# Fitting a helical minibinder to ribosomal protein mL53

A surface that mixes oily side chains with positively charged ones poses two problems at once: a binder must cover the nonpolar groups closely, and it must do so without cutting charges off from water or a partner. Such a site lies on the large ribosomal subunit protein mL53 from Phlebobranchia, where helices and loops present aliphatic and aromatic residues alongside arginines and lysines.

The target sequence, which may be one domain of the protein: MAGPPRFVPTVIGKLVKIARKRPDLTNVSSIQIHMCPWEKNSTSTKSFWMTVSGEKSRKTNRLCPINTNVAHDGSEPTITVQFYDEEKLCIHGQYLTAEEIMYHFNSFCINKGLVKKDTNTTLF

The starting binder, 73 residues long: GNARLRRLRAILAHLEEYQDDLQYIIRIVQKLMEKAKDDDDEREILEDVIDFLRAQLRMVNKEIKQVKKAIRS

Modelled complex:
């Protein structure tokens, strides 16, 4: 097969796996993404951006802005997630796969949904 | 100088290759969606894949325009 990329079936399989991950943005107040899209170290960060920008993800919280800062200076890719409880998650995507990024992101999102207001913690 | 133009041309070449790859993959996924056997769940997944690819293609198209302008200046 002398078509364009020889890895097309593998790429489609990965995209299907990403599309099956429909992250829930309910507890996310904003997402900021910085990357140099042509640099190879940004591949996983681009995948995260595409995943959270999909319609099925965005409809879980349409008030969550997803802002992308595109640079050409070779700087490392970063993802900054803010939650409604004012905590932040900063992911440095240079050394992480798309799967690792999504796993950590989803884990934090789920934990925010499980953590109730701490009305019983009183220090003496 | 000349180093700046070489970097910009290298970026443009990578962007155009990526654009071609995205367009080709979109065509393949469209064919897969048309061949799906009454599997609405699979079609929905493939449609999400196409939406992801089109969003990436829009970003690449904008970057290509910006790089071409930078080369002209």
């Amino acid at each position: 097969m002398a078509g364009p990329p020889r890895f097309v079936p593998t790429v489609i399989g990965k995209l299907v796996k990403i599309a099956r991950k429909r992250p829930d943005l309910t507890n996310v107040s904003s997402i900021q993404i910085h990357m140099c899209p042509w640099e190879k170290n940004s591949t996983s960060t681009k995948s995260f951006w595409m995943t959270v920008s999909g319609e099925k993800s965005r409809k879980t919280n349409r008030l969550c802005p997803i802002n992308t800062n595109v640079a050409h200076d070779g700087s490392e890719p970063t993802i900054t997630v803010q939650f409604y409880d004012e905590e932040k998650l900063c992911i440095h995507g240079q050394y992480l796969t798309a799967e690792e990024i999504m796993y950590h992101f989803n884990s934090f999102c789920i934990n925010k949904g499980l953590v109730k207001k701490d009305t019983n913690t009183t220090l003496f | 100088g000349n180093a700046r133009l070489r970097r910009l041309r290298a970026i443009l070449a990578h962007l155009e290759e990526y654009q071609d790859d995205l367009q080709y993959i979109i065509r393949i996924v469209q064919k897969l969606m048309e061949k799906a056997k009454d599997d609405d769940d699979e079609r929905e997944i493939l449609e999400d894949v196409i939406d992801f690819l089109r969003a990436q293609l829009r970003m690449v198209n904008k970057e290509i325009k910006q790089v071409k302008k930078a080369i002209r200046s």

All structures and binding effects described here are predicted by computation, and none is measured. Each design makes one substitution in the baseline, the best binder so far. The first baseline is the starting binder, which has no reliably modelled position on the target.

## The surfaces of the binder's two helices

In the tyrosine 18 to glutamate variant, the binder's predicted hold on the target is weaker. The substitution trades an aromatic ring on helix 1 for a negative charge. Neither version docks convincingly, so contacts cannot explain the difference, and Tyr18 stays.

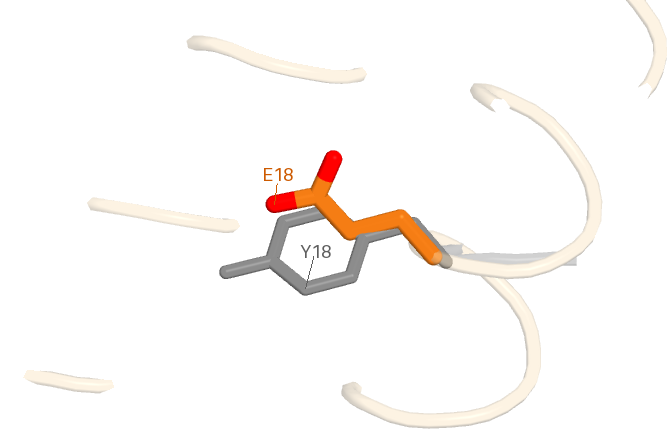
Tyrosine 18 to glutamate, with the old binder overlaid on the new pose, the old side chain gray and the new one orange; target residues, blue in the close-ups, are too distant to appear here. Here and below, any dashes link polar atoms that lie close in one sampled model; some don't hold up in repeat predictions, and the text doesn't count them.

Once isoleucine 45 is changed to phenylalanine, the modelled interaction is undermined. A branched side chain on helix 2 becomes a larger, flat ring. The binder's placement remains uncertain, leaving no contacts to interpret, and Ile45 is kept.

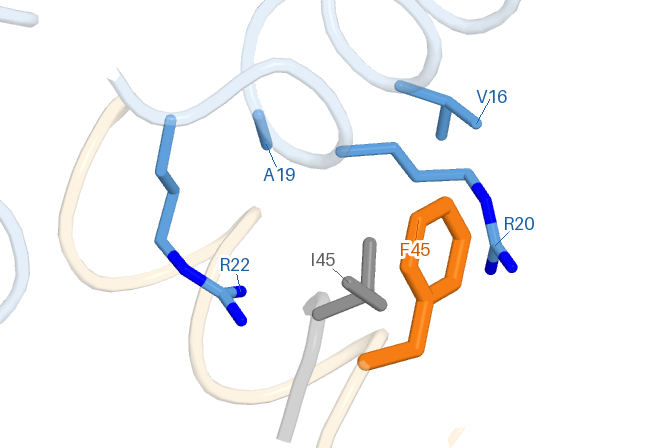
Isoleucine 45 to phenylalanine, with target Val16, Ala19, Arg20 and Arg22.

Predicted binding improves after isoleucine 28 to threonine. The binder now settles into a credible pose, with Thr28 of helix 1 resting against the target's Ile12. Threonine keeps isoleucine's branching but is smaller and more polar, which may suit a partly exposed position, although there are no reliable earlier contacts for comparison. This design becomes the baseline.

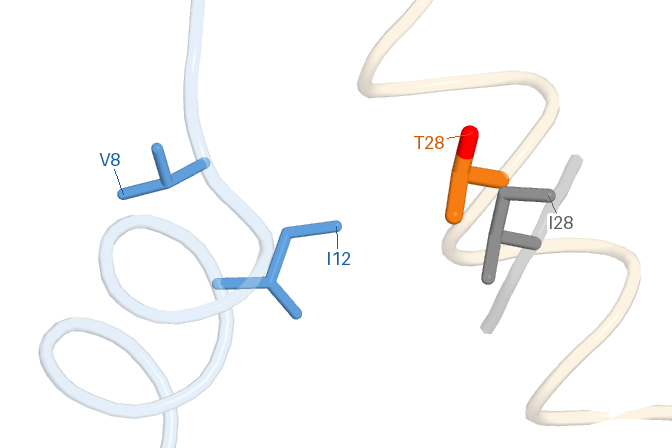
Isoleucine 28 to threonine, with target Val8 and Ile12.

Aspartate 21 to tyrosine appears beneficial to predicted binding. On helix 1, the aspartate lies against the target's Phe7, whereas the tyrosine only grazes the target's Val11. Elsewhere, binder Val49 gains contact with target Met50. The ring itself touches so little that the benefit may come from removing a charge beside a nonpolar group, or from better seating overall. Tyr21 is carried forward.

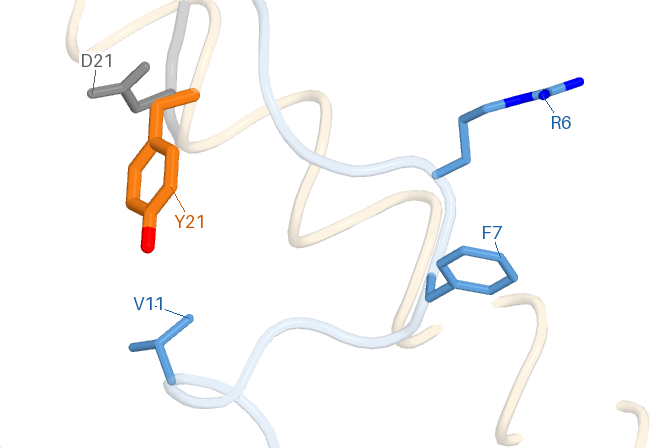
Aspartate 21 to tyrosine, with target Arg6, Phe7 and Val11.

## Along helix 2

In the glutamate 63 to leucine variant, the predicted hold is much weaker. Glu63 only brushes the target's Trp38 and His72, yet with leucine the binder no longer docks reliably. Both target rings can donate hydrogen bonds, which a carboxylate can accept and leucine cannot, so this position probably needs polarity. The baseline stands.

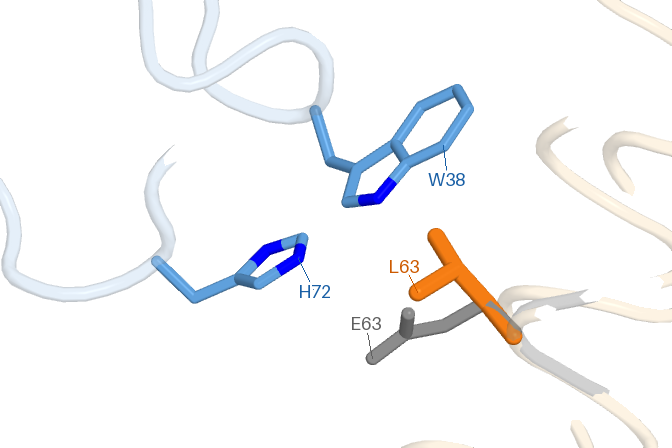
Glutamate 63 to leucine, overlaid on the earlier design's pose, with target Trp38 and His72.

Once glutamate 63 is shortened to aspartate, the predicted interaction stays about as it is in the baseline. Asp63 hydrogen-bonds to target Trp38 and His72. Binder Ala55 also meets target Trp49, while binder Tyr24 leaves target Pro4. Either acid seems to serve here, and with no clear gain, Glu63 remains.

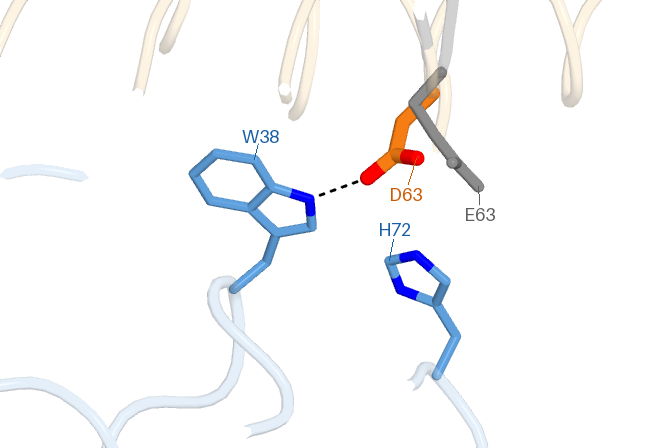
Glutamate 63 to aspartate, with target Trp38 and His72.

Predicted binding falls sharply after phenylalanine 52 to methionine. The phenyl ring sits against the target's Lys46, Trp49 and Met50. Methionine keeps Met50 but otherwise turns to the target's Leu15, Ile18 and Ala19, and the whole binder shifts. It picks up contacts with target His72 and Lys56, but binder Tyr18 leaves target Trp38, and the salt bridge from binder Asp41 to target Arg22 breaks. A broad, rigid ring may fix the binder's position as a flexible chain cannot. Phe52 stays.

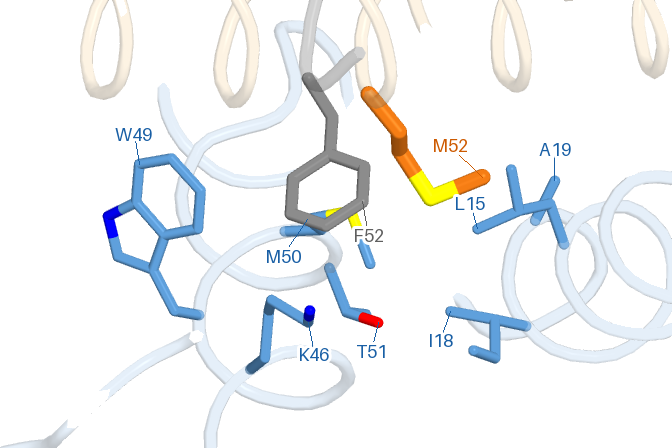
Phenylalanine 52 to methionine, with target Leu15, Ile18, Ala19, Lys46, Trp49 and Met50.

Isoleucine 45 to methionine appears highly detrimental to predicted binding. In the baseline, Ile45 nestles against the target's Val16, Arg20 and Arg22; with methionine, no dependable pose emerges. Arginines have nonpolar stems, and a compact branched residue may fit among them better than either methionine or the earlier phenylalanine. Isoleucine is retained.

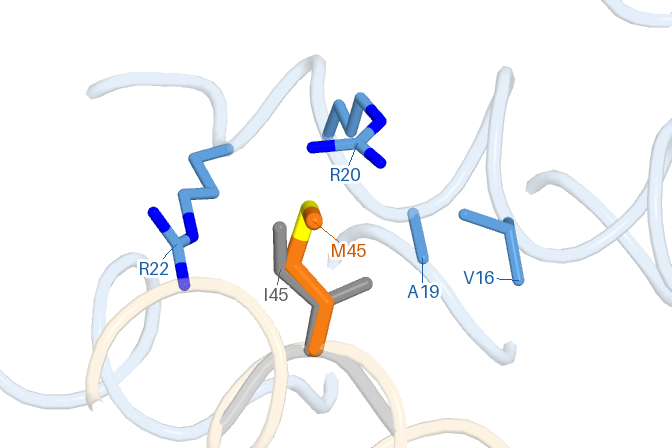
Isoleucine 45 to methionine, overlaid on the earlier design's pose, with target Val16, Ala19, Arg20 and Arg22.

## Facing the target's Ile12, Met50 and Trp38

In the valine 29 to alanine variant, the predicted hold is stronger. Valine presses on the target's Ile12, which alanine scarcely reaches. Binder Ile25 and Thr28, however, gain contacts with target Val11 and Pro9, respectively, while binder Tyr24 loses target Pro4. Removing bulk may let helix 1 settle more comfortably, and alanine also favors helical structure. Ala29 joins the baseline.

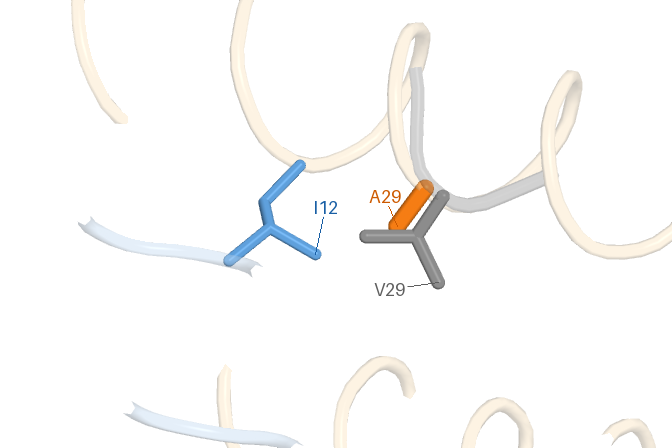
Valine 29 to alanine, with target Ile12.

Once phenylalanine 52 to methionine is made in this updated baseline, the modelled interaction is severely undermined. The ring here contacts target Leu15 as well as Lys46, Trp49 and Met50. Methionine again moves toward target Ile18 and Ala19 and shifts the binder. Despite new contacts with target His72 and Trp38, binder Asp41 loses its salt bridges to target Arg20 and Arg22, and binder Glu42 loses its own to Arg20. The repetition supports the idea that the ring positions distant groups, and Phe52 is kept.

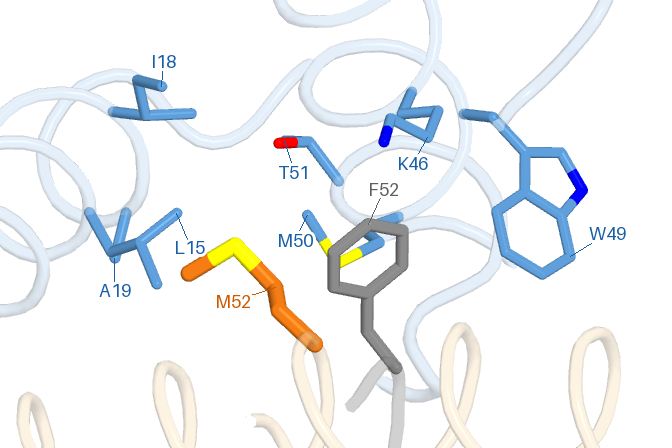
Phenylalanine 52 to methionine in the Ala29 binder, with target Leu15, Ile18, Ala19, Lys46, Trp49 and Met50.

Predicted binding is greatly reduced after histidine 14 to phenylalanine. His14, on helix 1, has no persistent contact with the target, yet the phenylalanine variant lacks a trustworthy pose. Contacts do not explain this, though the position may need a polar ring. His14 stays.

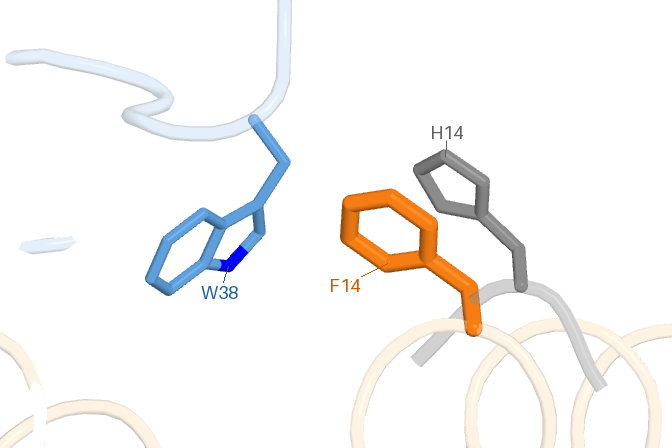
Histidine 14 to phenylalanine, with target Trp38.

## The basic patch and its nonpolar neighbors

Glutamate 44 to tyrosine appears very damaging to predicted binding. On helix 2, Glu44 forms salt bridges with the target's Arg22 and Lys56. Tyrosine still lies against Lys56 but cannot pair with either charge. Binder Ile45 also loses Arg22, and helix 1 rearranges its contacts around target Val8 and Pro9. The lost charge pairing is the likely cause, and Glu44 remains.

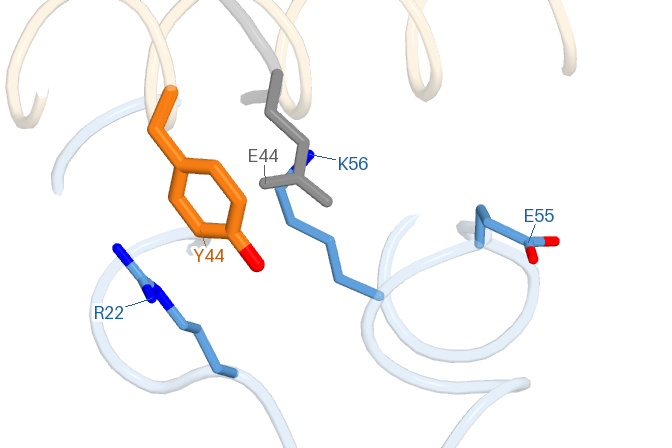
Glutamate 44 to tyrosine, with target Arg22, Glu55 and Lys56.

In the valine 49 to methionine variant, the predicted hold is far weaker. Both side chains touch the target's Leu15, Val16 and Met50, but farther along helix 2, Phe52 loses target Lys46 and Met59 loses target Pro37. The longer chain may overfill its space and nudge the helix away, so touching the same partners need not mean fitting equally well. Val49 is kept.

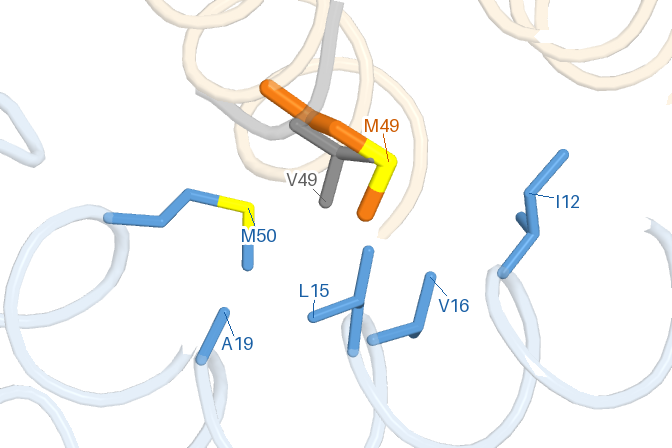
Valine 49 to methionine, with target Ile12, Leu15, Val16, Ala19 and Met50.

Once glutamate 42 is changed to methionine, the predicted interaction is essentially preserved. This helix 2 position gives up a salt bridge with target Arg20 and gains nonpolar contact with target Val16. The two may offset each other, or the bridge may matter little because binder Asp41 also pairs with Arg20. The baseline keeps Glu42.

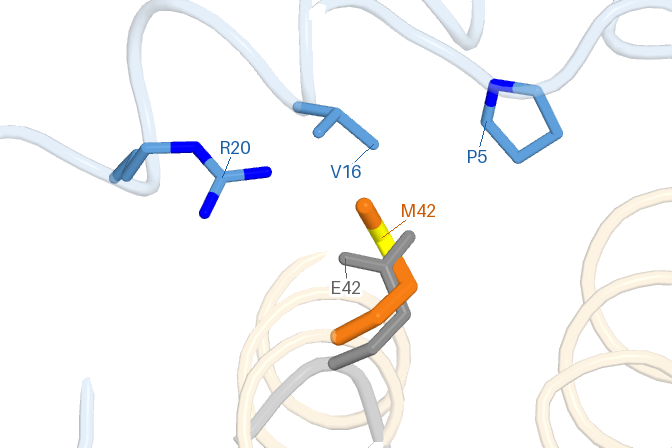
Glutamate 42 to methionine, with target Pro5, Val16 and Arg20.

Predicted binding drops steeply after aspartate 41 to alanine. Asp41 bridges both Arg20 and Arg22 of the target, whereas alanine makes no lasting contact. Helix 1 also rearranges, with Ile25 and Thr28 leaving target Val11 and Pro9, and Tyr24 finding target Pro5 and Val8. Like Glu44, this acid pairs with two positive groups, which may explain why it is harder to replace than Glu42. Asp41 stays.

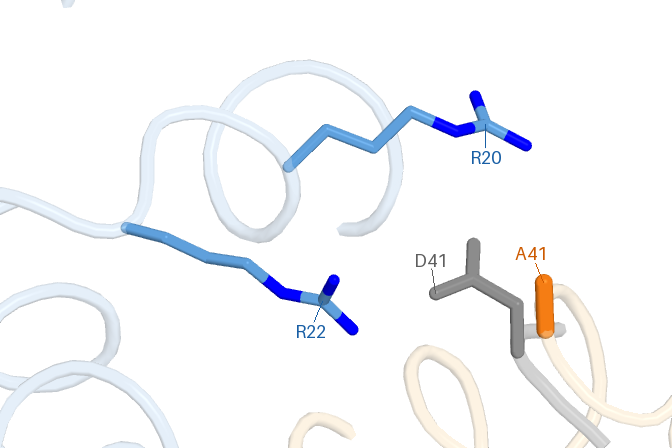
Aspartate 41 to alanine, with target Arg20 and Arg22.

## The flanks at the target's Ile12 and Trp38

Alanine 29 to glycine appears inconsequential for predicted binding. Both residues just skim the target's Ile12. Binder Thr28, Leu32 and Glu42 lose contacts with target Pro9, Val8 and Arg20, respectively, at no evident cost. Smallness seems to be what position 29 needs, but going below alanine adds nothing, and Ala29 remains.

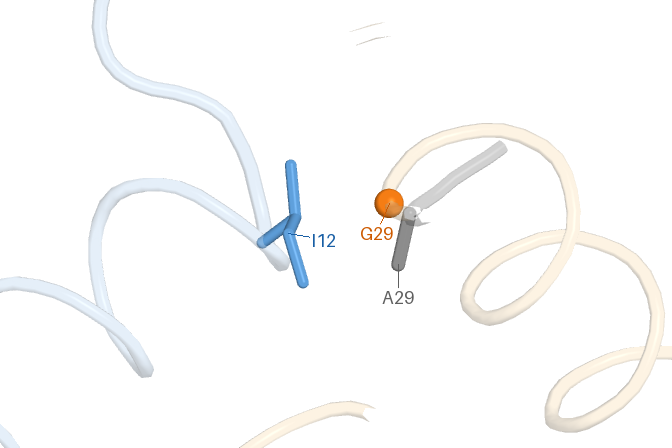
Alanine 29 to glycine, with target Ile12.

In the isoleucine 25 to histidine variant, the predicted hold is stronger. Histidine keeps isoleucine's contacts with target Val11 and Ile12 but gives up Pro9. Binder Ala29 now rests on Ile12, and on the other flank binder His14 hydrogen-bonds to the backbone of target Trp38 while binder Gln56 lies against that residue. Binder Leu32 and Met59 lose target Val8 and Val70. The flat, polar ring may allow a seating that engages Trp38 better. This design becomes the baseline.

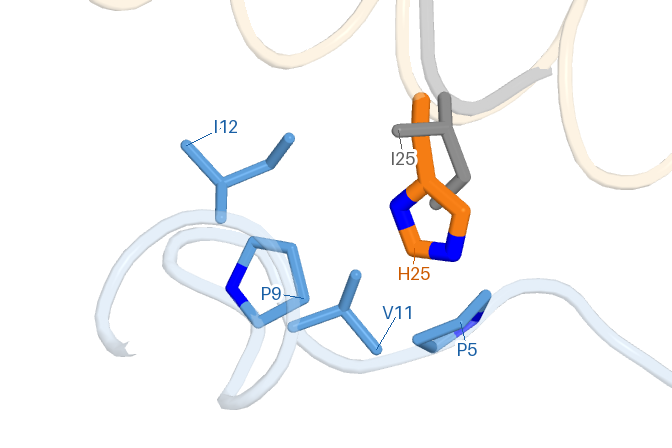
Isoleucine 25 to histidine, with target Pro5, Pro9, Val11 and Ile12.

Once glutamate 63 is changed to glutamine, the modelled interaction is weakened. In this baseline, Glu63 hydrogen-bonds to target Trp38 and His72, but the neutral amide holds only His72. Binder Met59 regains target Val70, while binder Gln56 leaves Trp38 and binder Phe52 leaves target Leu15. Taken with the leucine and aspartate designs, this suggests that a carboxylate suits the two rings better than polarity alone. Glu63 stays.

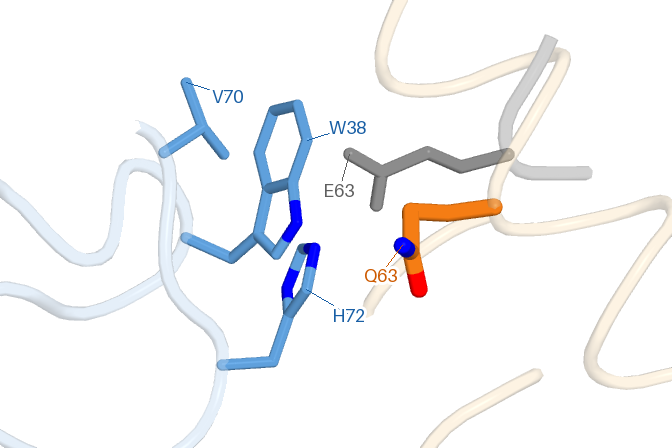
Glutamate 63 to glutamine, with target Trp38, Val70 and His72.

Predicted binding is reduced after leucine 15 to tyrosine on the binder's helix 1. Either residue contacts target Trp38, but with tyrosine, binder His14 and Gln56 both lose their hold on it. Binder Phe52 also leaves the target's own Leu15, although binder Glu63 gains packing against target His72. The larger ring probably crowds its neighbors around the tryptophan, and leucine is retained.

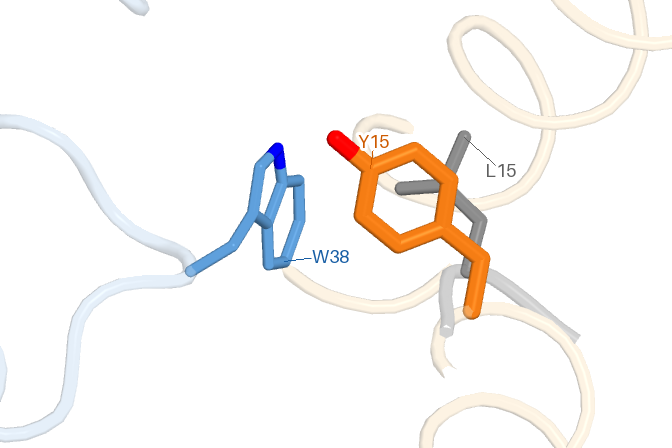
Leucine 15 to tyrosine, with target Trp38.

## The interface as a whole

The best design carries four substitutions, all on helix 1: isoleucine 28 to threonine, aspartate 21 to tyrosine, valine 29 to alanine and isoleucine 25 to histidine. It is predicted to bind far better than the starting binder, with a confidently modelled interface.

Its sequence: GNARLRRLRAILAHLEEYQDYLQYHIRTAQKLMEKAKDDDDEREILEDVIDFLRAQLRMVNKEIKQVKKAIRS

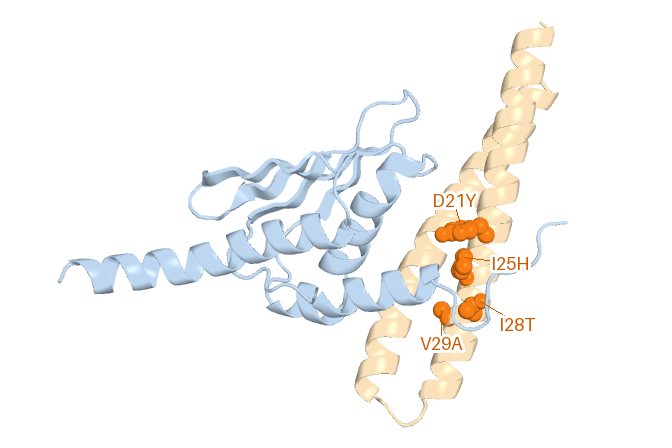
The final complex, with the target pale blue, the binder pale orange and the side chains that differ from the start as orange spheres.

The predictions favor a closely fitted nonpolar center on helix 2: aromatic Phe52 against the target's Leu15, Lys46, Trp49 and Met50, with compact, branched Ile45 and Val49 along the target helix bearing Val16. Beside it, they favor acids at binder positions 41 and 44 to pair with the target's Arg20, Arg22 and Lys56, while position 42 is more forgiving.

On one flank, the modelled binder surrounds the target's Trp38 with His14, Leu15, Tyr18, Gln56, Met59, Val60 and a carboxylate at 63 that also reaches target His72. On the other, near the target's Val11 and Ile12, the predictions favor histidine at 25, threonine at 28 and a small residue at 29. Tyrosine is preferred to aspartate at 21, though it makes no steady contact in the final model.

The predictions argue against methionine at binder positions 45, 49 and 52, phenylalanine at 14 or 45, tyrosine at 15, glutamate at 18, and the loss of negative charge at 41, 44 or 63.